The binder covered a helical surface on a four helix bundle protein from the Cyanobacteriota/Melainabacteria group, where acidic side chains lay interspersed with leucines and isoleucines. It was an antibody Fv, with a heavy chain (HC) and a light chain (LC). All structures were models, and computation rather than experiment decided whether a swap strengthened, weakened or preserved binding.

Target sequence: MGKKQKLYKLRANISSNVQQIKYLLEHCIFKSDDTLEKDILAEIALEKSEIISKMAEKIGRILNH

Starting Fv: VH: EVQLVESGGGLVQPGGSLRLSCAASGYTFILRFVHWVRQAPGKGLEWIGGILAARGRIIFSPKFKGRFTISADTSKNTAYLQMNSLRAEDTAVYYCARNAYYFGLYYWGQGTLVTVSS VL: DIQMTQSPSSLSASVGDRVTITCRASSSVDSYYFHWYQQKPGKAPKLLIYSASSLESGVPSRFSGSRSGTDFTLTISSLQPEDFATYYCQQLDSSTYVSTFGQGTKVEIK

The predicted pose of the binder on its target:
Amino acid sequence: MGKKQKLYKLRANISSNVQQIKYLLEHCIFKSDDTLEKDILAEIALEKSEIISKMAEKIGRILNH
Amino acid sequence: EVQLVESGGGLVQPGGSLRLSCAASGYTFILRFVHWVRQAPGKGLEWIGGILAARGRIIFSPKFKGRFTISADTSKNTAYLQMNSLRAEDTAVYYCARNAYYFGLYYWGQGTLVTVSS
Amino acid sequence: DIQMTQSPSSLSASVGDRVTITCRASSSVDSYYFHWYQQKPGKAPKLLIYSASSLESGVPSRFSGSRSGTDFTLTISSLQPEDFATYYCQQLDSSTYVSTFGQGTKVEIK
């Protein structure tokens, strides 16, 4: 896989994870109380932010050679 | 590096009690669930429950609620499994684990053996 | 609780064979919360595939996961000597947050 194709795939994966975080946070906002579900969804959203951070680091390595 | 280390296993008589420890390092302990999973000799995996220490949130398999309790000491980055009224069928290797990827259990300890017999 | 029933319970196969393991959920399961594990004797389980079809880092591409309705499938396209192990499915019920494992599938050398 060429350098440009790797960057396109990383960008698509970041976008997908950001959309999943938005979905998770919307569910947290619309829950009626400070429930088990909020704690679960928030923990998953945190995990996805860590995944996005690692993808951004990988993009930096590709761009720097 | 994320590490989980179980301890406190051993031989105990039926009706006895035992507390297992899961010492965690390499991540922010209170912000991630720690889970307990057991495996009886020659048998499959059995999820017991988990704790999110920052919120005091405990999730439990209905099978274990009542005899087992889960807690954490945030000053020691350690989760606990308290087991009471132990029976022979509780003989198993007990693992602690930390989830990733929508509660997939990516990080595991080495396990600690609990043997319940007379 | 959602029960996960694996089939087969065990199988014998040769190196190079295509192996298929199925896990059937007793009710609807959110694919994001469905995972596959490999366990070798004396070791902790290893997360293999997460969210039904996503390959964990460092897992060989011969492993794949798929879903059809309540049936989740793990496929090993060309079995290797290191793949002889027991495989487990796991789900987390997104309404109760209770997790269950399947009973396991033992893959043995023929």
């Amino acid at each position: 896989m060429g350098k440009k194709q790797k960057l396109y795939k990383l960008r698509a994966n970041i976008s997908s994870n950001v959309q999943q975080i938005k979905y998770l946070l919307e569910h947290c906002i619309f829950k009626s109380d400070d429930t088990l579900e909020k704690d679960i969804l928030a923990e998953i959203a945190l995990e996805k932010s860590e995944i996005i951070s690692k993808m951004a680091e990988k993009i930096g390595r590709i761009l720097n050679h | 590096e994320v590490q989980l280390v179980e301890s406190g296993g051993g031989l105990v008589q039926p009706g006895g009690s035992l507390r297992l420890s899961c010492a965690a390092s390499g991540y922010t302990f209170i912000l991630r669930f720690v889970h307990w999973v057991r495996q009886a000799p020659g048998k499959g995996l059995e999820w017991i429950g988990g704790i999110l220490a920052a919120r005091g949130r405990i999730i439990f398999s209905p099978k274990f609620k009542g005899r087992f309790t889960i807690s954490a000491d945030t000053s020691k980055n350690t989760a606990y499994l308290q087991m009471n009224s132990l029976r022979a069928e509780d003989t198993a290797v007990y693992y602690c684990a930390r989830n990733a990827y929508y509660f997939g259990l990516y990080y595991w300890g080495q396990g600690t053996l609990v043997t319940v017999s007379s | 609780d959602i029960q996960m029933t694996q089939s087969p319970s065990s199988l014998s196969a040769s190196v190079g064979d295509r192996v298929t393991i199925t896990c059937r959920a007793s009710s609807s399961v959110d694919s994001y919360y469905f995972h596959w594990y490999q366990q070798k004797p004396g070791k902790a389980p290893k997360l293999l595939i997460y969210s039904a079809s996503s390959l964990e880092s460092g897992v060989p591409s011969r492993f794949s996961g798929s879903r059809s309705g309540t049936d989740f499938t793990l496929t090993i396209s060309s079995l290797q000597p290191e793949d002889f192990a027991t495989y487990y499915c796991q789900q987390l019920d997104s309404s109760t947050y209770v997790s269950t494992f399947g009973q396991g599938t033992k893959v043995e050398i023929k």

Numbering runs sequentially along each chain and follows no antibody scheme. Binder residues are marked HC or LC, and unmarked residues belong to the target. In the starting model, arginines from CDR-H1 and CDR-H2 paired with the acids D39, E43, E47 and E50, while mostly aromatic side chains covered L36, I40, I44 and I51. Each mutant was built on the best design so far, called the parent, and compared with it.

## HC R57L

In terms of predicted binding, HC R57L was a large step backward from the parent. The CDR-H2 arginine had lain against L36 and D39 and formed a salt bridge with D39. Leucine could in principle keep a hydrophobic contact with L36, but it is shorter and has no charge to offer the aspartate. The mutant could not be placed on the target with confidence, which suggested that the reach and charged tip of arginine mattered here.

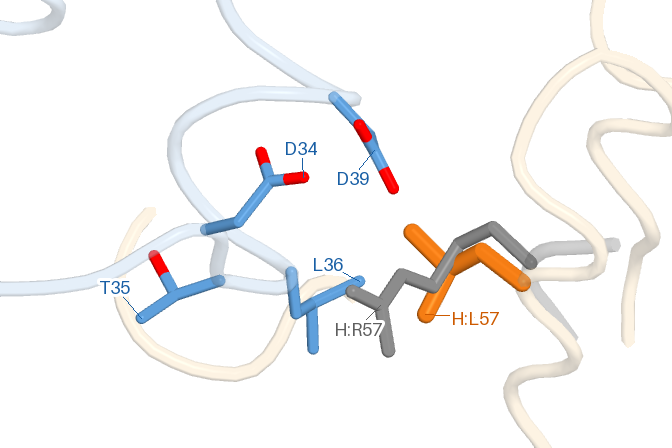
HC R57L laid onto the parent's pose near target D34, T35, L36 and D39, with the old side chain gray, the new one orange and target residues blue. In every panel, a dashed line is a polar contact in that particular model; only those that persist from model to model count as bonds in the text.

## HC A100K and LC Y33I

With HC A100K and LC Y33I in place, the binder was predicted to underperform the parent badly. HC A100, in CDR-H3, had only grazed E47, while LC Y33, in CDR-L1, had rested on I44. A lysine beside a glutamate looks attractive, but no reliable pose emerged to show such a pairing. The lysine may have fitted poorly, or the smaller isoleucine may have left I44 uncovered.

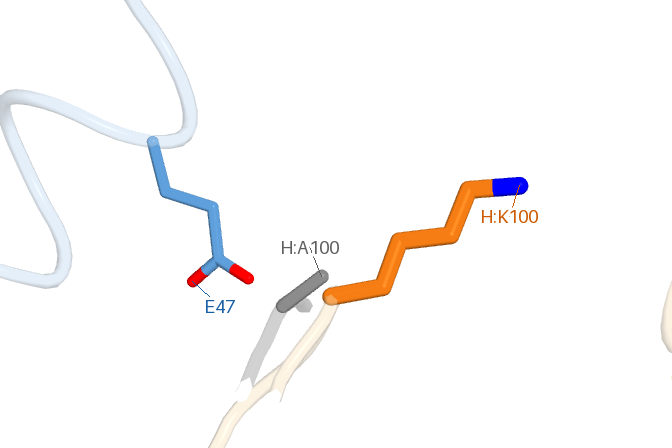
HC A100K beside target E47.

## HC R57Y and HC Y101W

The predicted affinity of the HC R57Y, HC Y101W mutant fell sharply. HC R57 again gave up its charge opposite D39. In CDR-H3, HC Y101 had leaned on I51 and hydrogen-bonded to E47 through its backbone, roles that tryptophan might have kept if its larger ring had room. The binding mode became uncertain. Since replacing the arginine alone had already been costly, this result said little about the tryptophan.

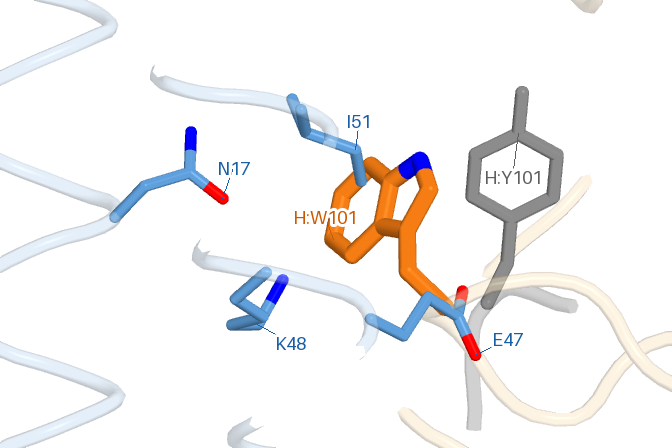
HC Y101W laid onto the parent's pose among target N17, E47, K48 and I51.

## HC L31Y and HC F33I

The mutant carrying HC L31Y and HC F33I probably bound far less strongly, according to the prediction. Both positions lay in CDR-H1, where HC L31 had touched L46, and HC F33 had covered I40 and E43 with a backbone hydrogen bond to the latter. Tyrosine added bulk at the first site, and isoleucine put a shorter, branched side chain at the second. Either could have unsettled the loop, but there was no dependable model to tell them apart.

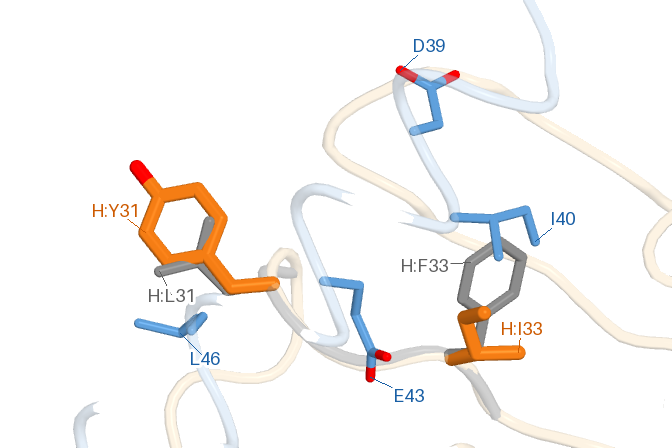
HC F33I and HC L31Y laid onto the parent's pose near target D39, I40, E43 and L46.

## HC Y101N and LC Y32F

For modelled binding, HC Y101N with LC Y32F was a major setback. The ring of HC Y101 had sat on I51, and that of LC Y32, in CDR-L1, on Q20. Small, polar asparagine is a poor cover for an isoleucine, whereas phenylalanine removes only a hydroxyl. That made the HC swap the likelier culprit on chemical grounds, although neither was tested alone and the mutant's pose was unresolved.

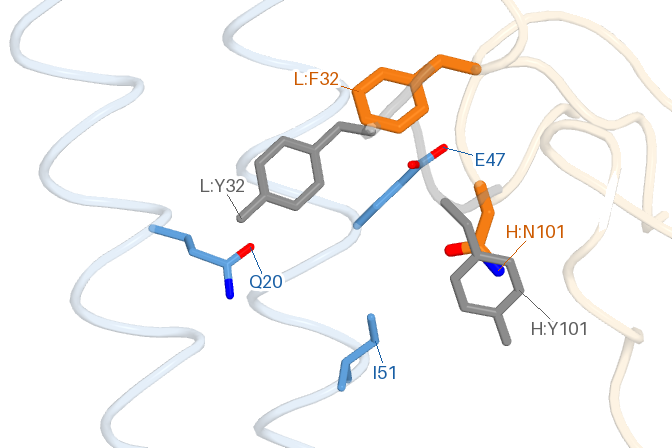
HC Y101N and LC Y32F with target Q20, E47 and I51.

## HC R32N and HC Y102N

Once HC R32N and HC Y102N were introduced, the binder fell far short of the parent in the predictions. HC R32, in CDR-H1, had formed salt bridges with E43, E47 and E50. HC Y102, in CDR-H3, had lain across I44 and K48 and hydrogen-bonded to Q20. Asparagine supplies neither a positive charge for the glutamates nor a broad ring for packing, so either loss could plausibly explain why no convincing complex was found.

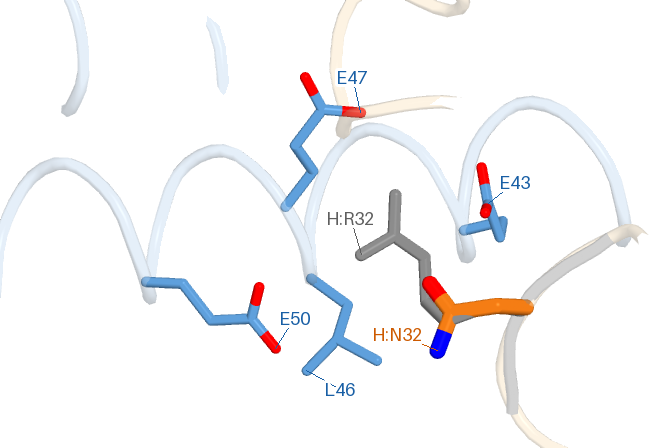
HC R32N laid onto the parent's pose facing target E43, L46, E47 and E50.

## HC L31I and HC F103I

Computed affinity dropped steeply with HC L31I and HC F103I. The first swap merely moved the branch point of the side chain next to L46. The second removed the CDR-H3 ring that had spanned I40 and I44, a turn apart on the helix. The mutant had no trustworthy pose. Hydrophobicity alone was apparently not enough at one or both sites, perhaps because isoleucine could not reproduce the flat face of phenylalanine.

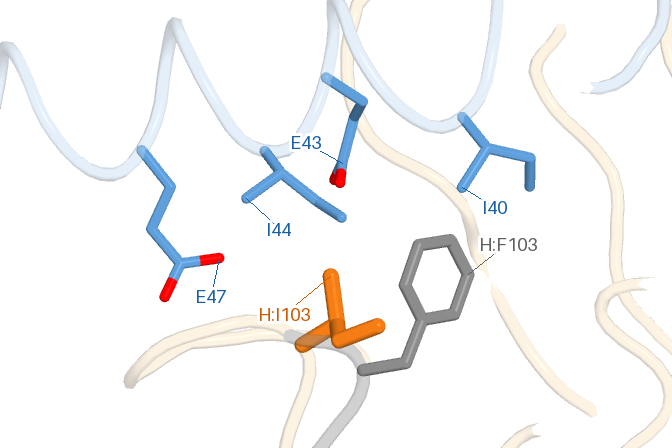
HC F103I laid onto the parent's pose over target I40, E43, I44 and E47.

## HC A100L and LC Y97W

The mutant combining HC A100L and LC Y97W was predicted to bind more strongly. Where alanine had hardly reached E47, HC L100 nestled against E47, E50 and I51. Leucine suited that spot because the carbon stems of glutamates, like isoleucine, offer nonpolar surface. In CDR-L3, LC W97 met L36, E37 and I40 as tyrosine had, but with a larger ring. HC L52 also gained contact with D39, and HC R57 with T35.

The added leucine packing was the most visible explanation, though the credit could not be divided. Both swaps were carried forward in the new parent.

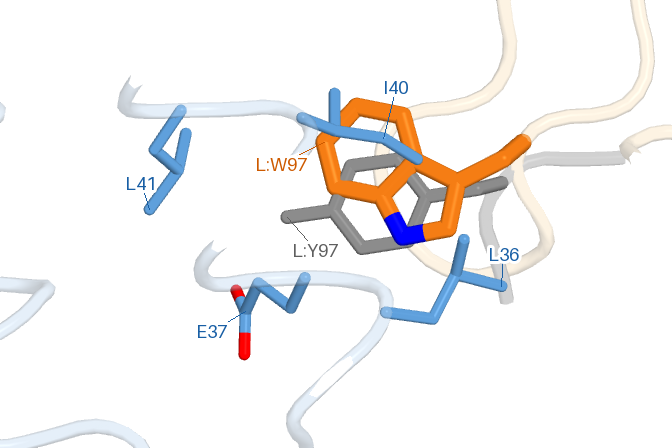
LC Y97W against target L36, E37, I40 and L41.

## HC N99S

In terms of predicted binding, HC N99S was an improvement over the parent. Asparagine at this CDR-H3 position had hydrogen-bonded to E43 and E47, and serine did the same, so the differences lay around it. HC L100 now reached K54, HC Y102 hydrogen-bonded to K48, and HC F103 packed against E43. In exchange, HC R57 lost packing with T35 and D39, and HC Y102 with Q20.

The smaller side chain may have let the loop settle more snugly while still satisfying the acids. This mutant became the parent.

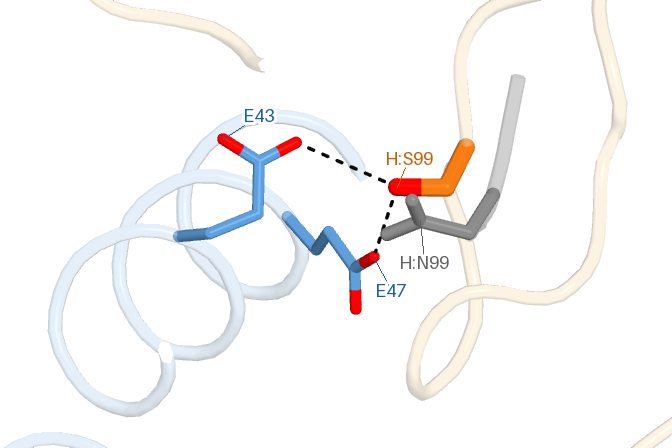
HC N99S next to target E43 and E47.

## HC L31H and HC F33K

With HC L31H and HC F33K in place, the binder was predicted to outperform the parent. HC L31 by now only skimmed E43 and L46, and histidine was equally peripheral. HC K33 gave up the phenylalanine's packing on D39 and I40, but kept both the packing and the backbone hydrogen bond at E43 and added a salt bridge to it. Elsewhere, HC S99 lost its hydrogen bond to E43, HC R32 its packing on E43, and HC I59 its packing on L36.

The new charge pair was the likeliest source of the gain, although lysine was never tried alone. Both swaps passed into the next parent.

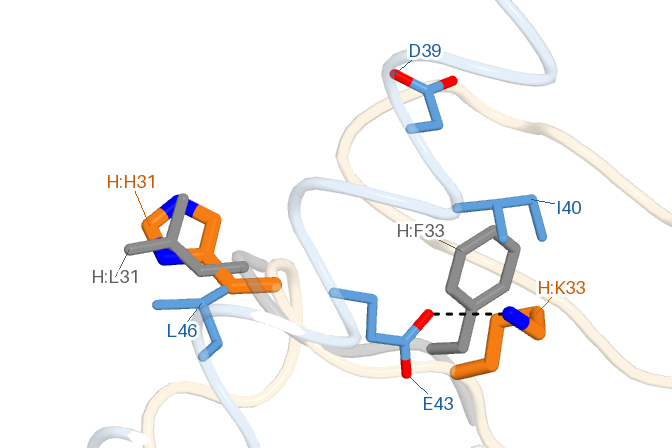
HC F33K and HC L31H near target D39, I40, E43 and L46.

## HC R55L and HC R57K

The HC R55L, HC R57K mutant's expected affinity decreased greatly. Both CDR-H2 arginines had formed salt bridges with D39, and HC R57 had also hydrogen-bonded to T35 and rested on L36. Leucine removed one charge, while lysine kept the other but lacked the broad guanidinium group that can donate hydrogen bonds in several directions. No firm pose resulted. A lone lysine seemed unable to stand in for the arginine pair, and the parent was retained.

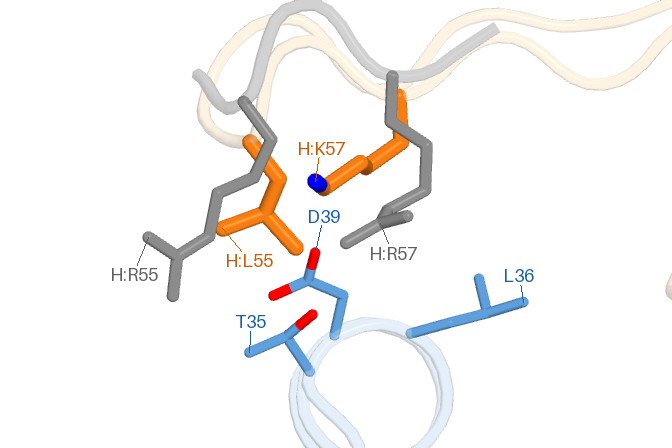
HC R57K and HC R55L laid onto the parent's pose near target T35, L36 and D39.

## HC S99P

The HC S99P mutant probably bound much more weakly, as modelled. Serine had hydrogen-bonded to E47, but proline made no consistent contact, and the binder shifted on the target. HC R32 lost its salt bridge with E43 and its packing on L46 and E47. New contacts from HC L52 to I40, the HC A54 backbone to E43, and HC Y102 to L24 did not compensate.

Unlike asparagine and serine, proline cannot donate a hydrogen bond, and it also restricts the backbone. Either property could have disturbed CDR-H3.

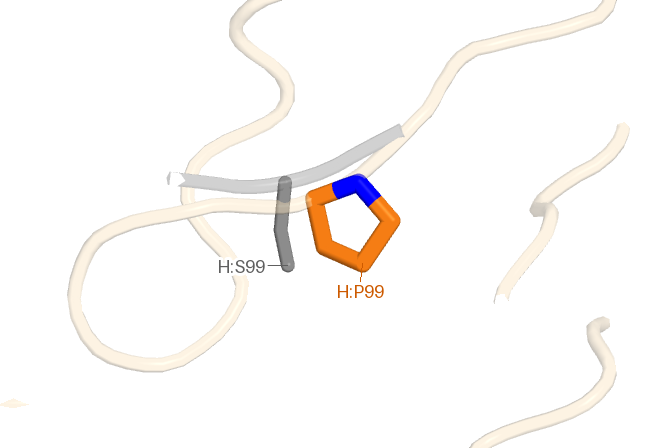
HC S99P with the parent laid onto the new pose, where no target residue was close enough to draw.

## HC L100Y and HC F103W

Judged by predicted binding, HC L100Y with HC F103W was far inferior to the parent. HC L100 had fitted against E47, E50, I51 and K54. HC F103 had covered I40, E43 and I44, with its backbone bonded to E47. Both swaps enlarged side chains that were already well packed, and the complex could no longer be modelled confidently. Crowding at one or both positions was a reasonable inference.

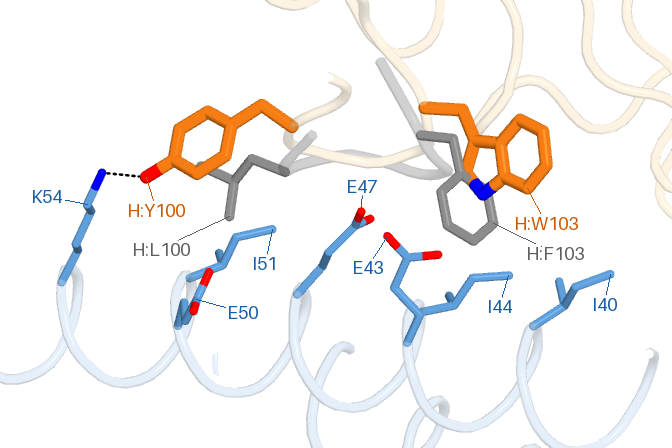
HC L100Y and HC F103W along target I40, E43, I44, E47, E50, I51 and K54.

## HC L100S and LC W97R

Carrying HC L100S and LC W97R, the binder trailed the parent by a wide margin in the computation. Serine was too small to replace the leucine's packing around I51, and arginine brought a charge to where tryptophan had covered L36 and I40. No credible pose was obtained. Either swap could have been responsible, but the acidic target evidently did not reward added positive charge regardless of its setting.

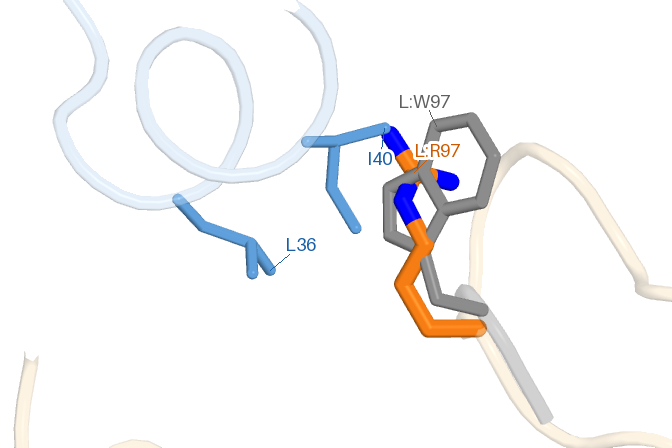
LC W97R laid onto the parent's pose beside target L36 and I40.

## HC I59V

Predicted affinity was about maintained with HC I59V. The CDR-H2 isoleucine had only brushed L36, and the shorter valine made no lasting contact with the target. There was probably little to lose at this edge of the interface. The swap was not carried forward.

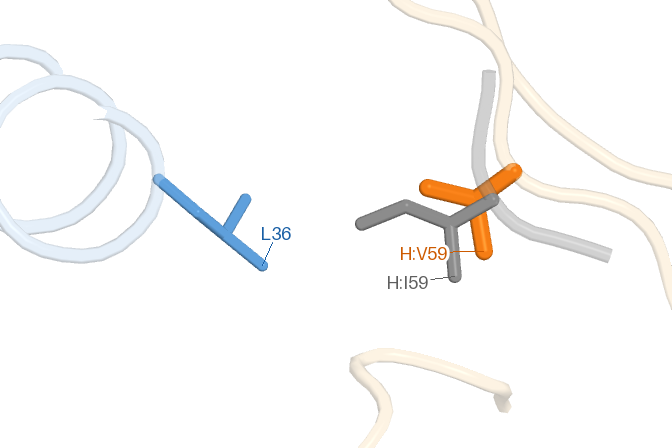
HC I59V near target L36.

## What the predictions favored

The best design overall carried HC L31H, HC F33K, HC N99S, HC A100L and LC Y97W. It had a confidently modelled interface and was predicted to bind far better than the starting Fv.

Final Fv: VH: EVQLVESGGGLVQPGGSLRLSCAASGYTFIHRKVHWVRQAPGKGLEWIGGILAARGRIIFSPKFKGRFTISADTSKNTAYLQMNSLRAEDTAVYYCARSLYYFGLYYWGQGTLVTVSS VL: DIQMTQSPSSLSASVGDRVTITCRASSSVDSYYFHWYQQKPGKAPKLLIYSASSLESGVPSRFSGSRSGTDFTLTISSLQPEDFATYYCQQLDSSTWVSTFGQGTKVEIK

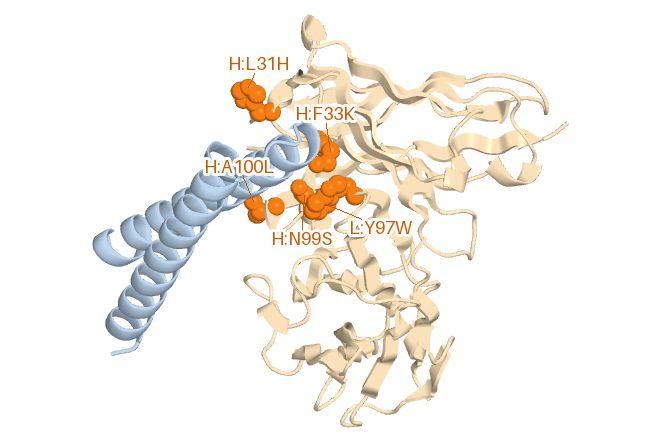
The whole final complex, with the target pale blue, the binder pale orange and the side chains that differ from the start as orange spheres.

The predictions favored long, positively charged side chains aimed directly at the acids: HC R55 and HC R57 at D39, HC K33 at E43, and HC R32 at E43 and E50. HC R98 also paired with E50 in the final model. Polar groups completed the network, with the small HC S99 bonded to E47, HC Y102 to Q20 and K48, and HC Y107 to E50 and K54.

The nonpolar surface was best served by closely fitted hydrophobic side chains: LC W97 over L36 and I40, HC F103, HC Y102 and LC Y33 around I44, and HC L100 and HC Y101 at I51. HC positions 31 and 59 contributed little direct contact.

The clearest things to avoid, each tested alone, were leucine in place of HC R57 and proline at HC position 99. Paired swaps argued less directly against stripping other arginines, shrinking the aromatic rings, enlarging the well-packed HC L100 and HC F103, or placing a charge over L36 and I40.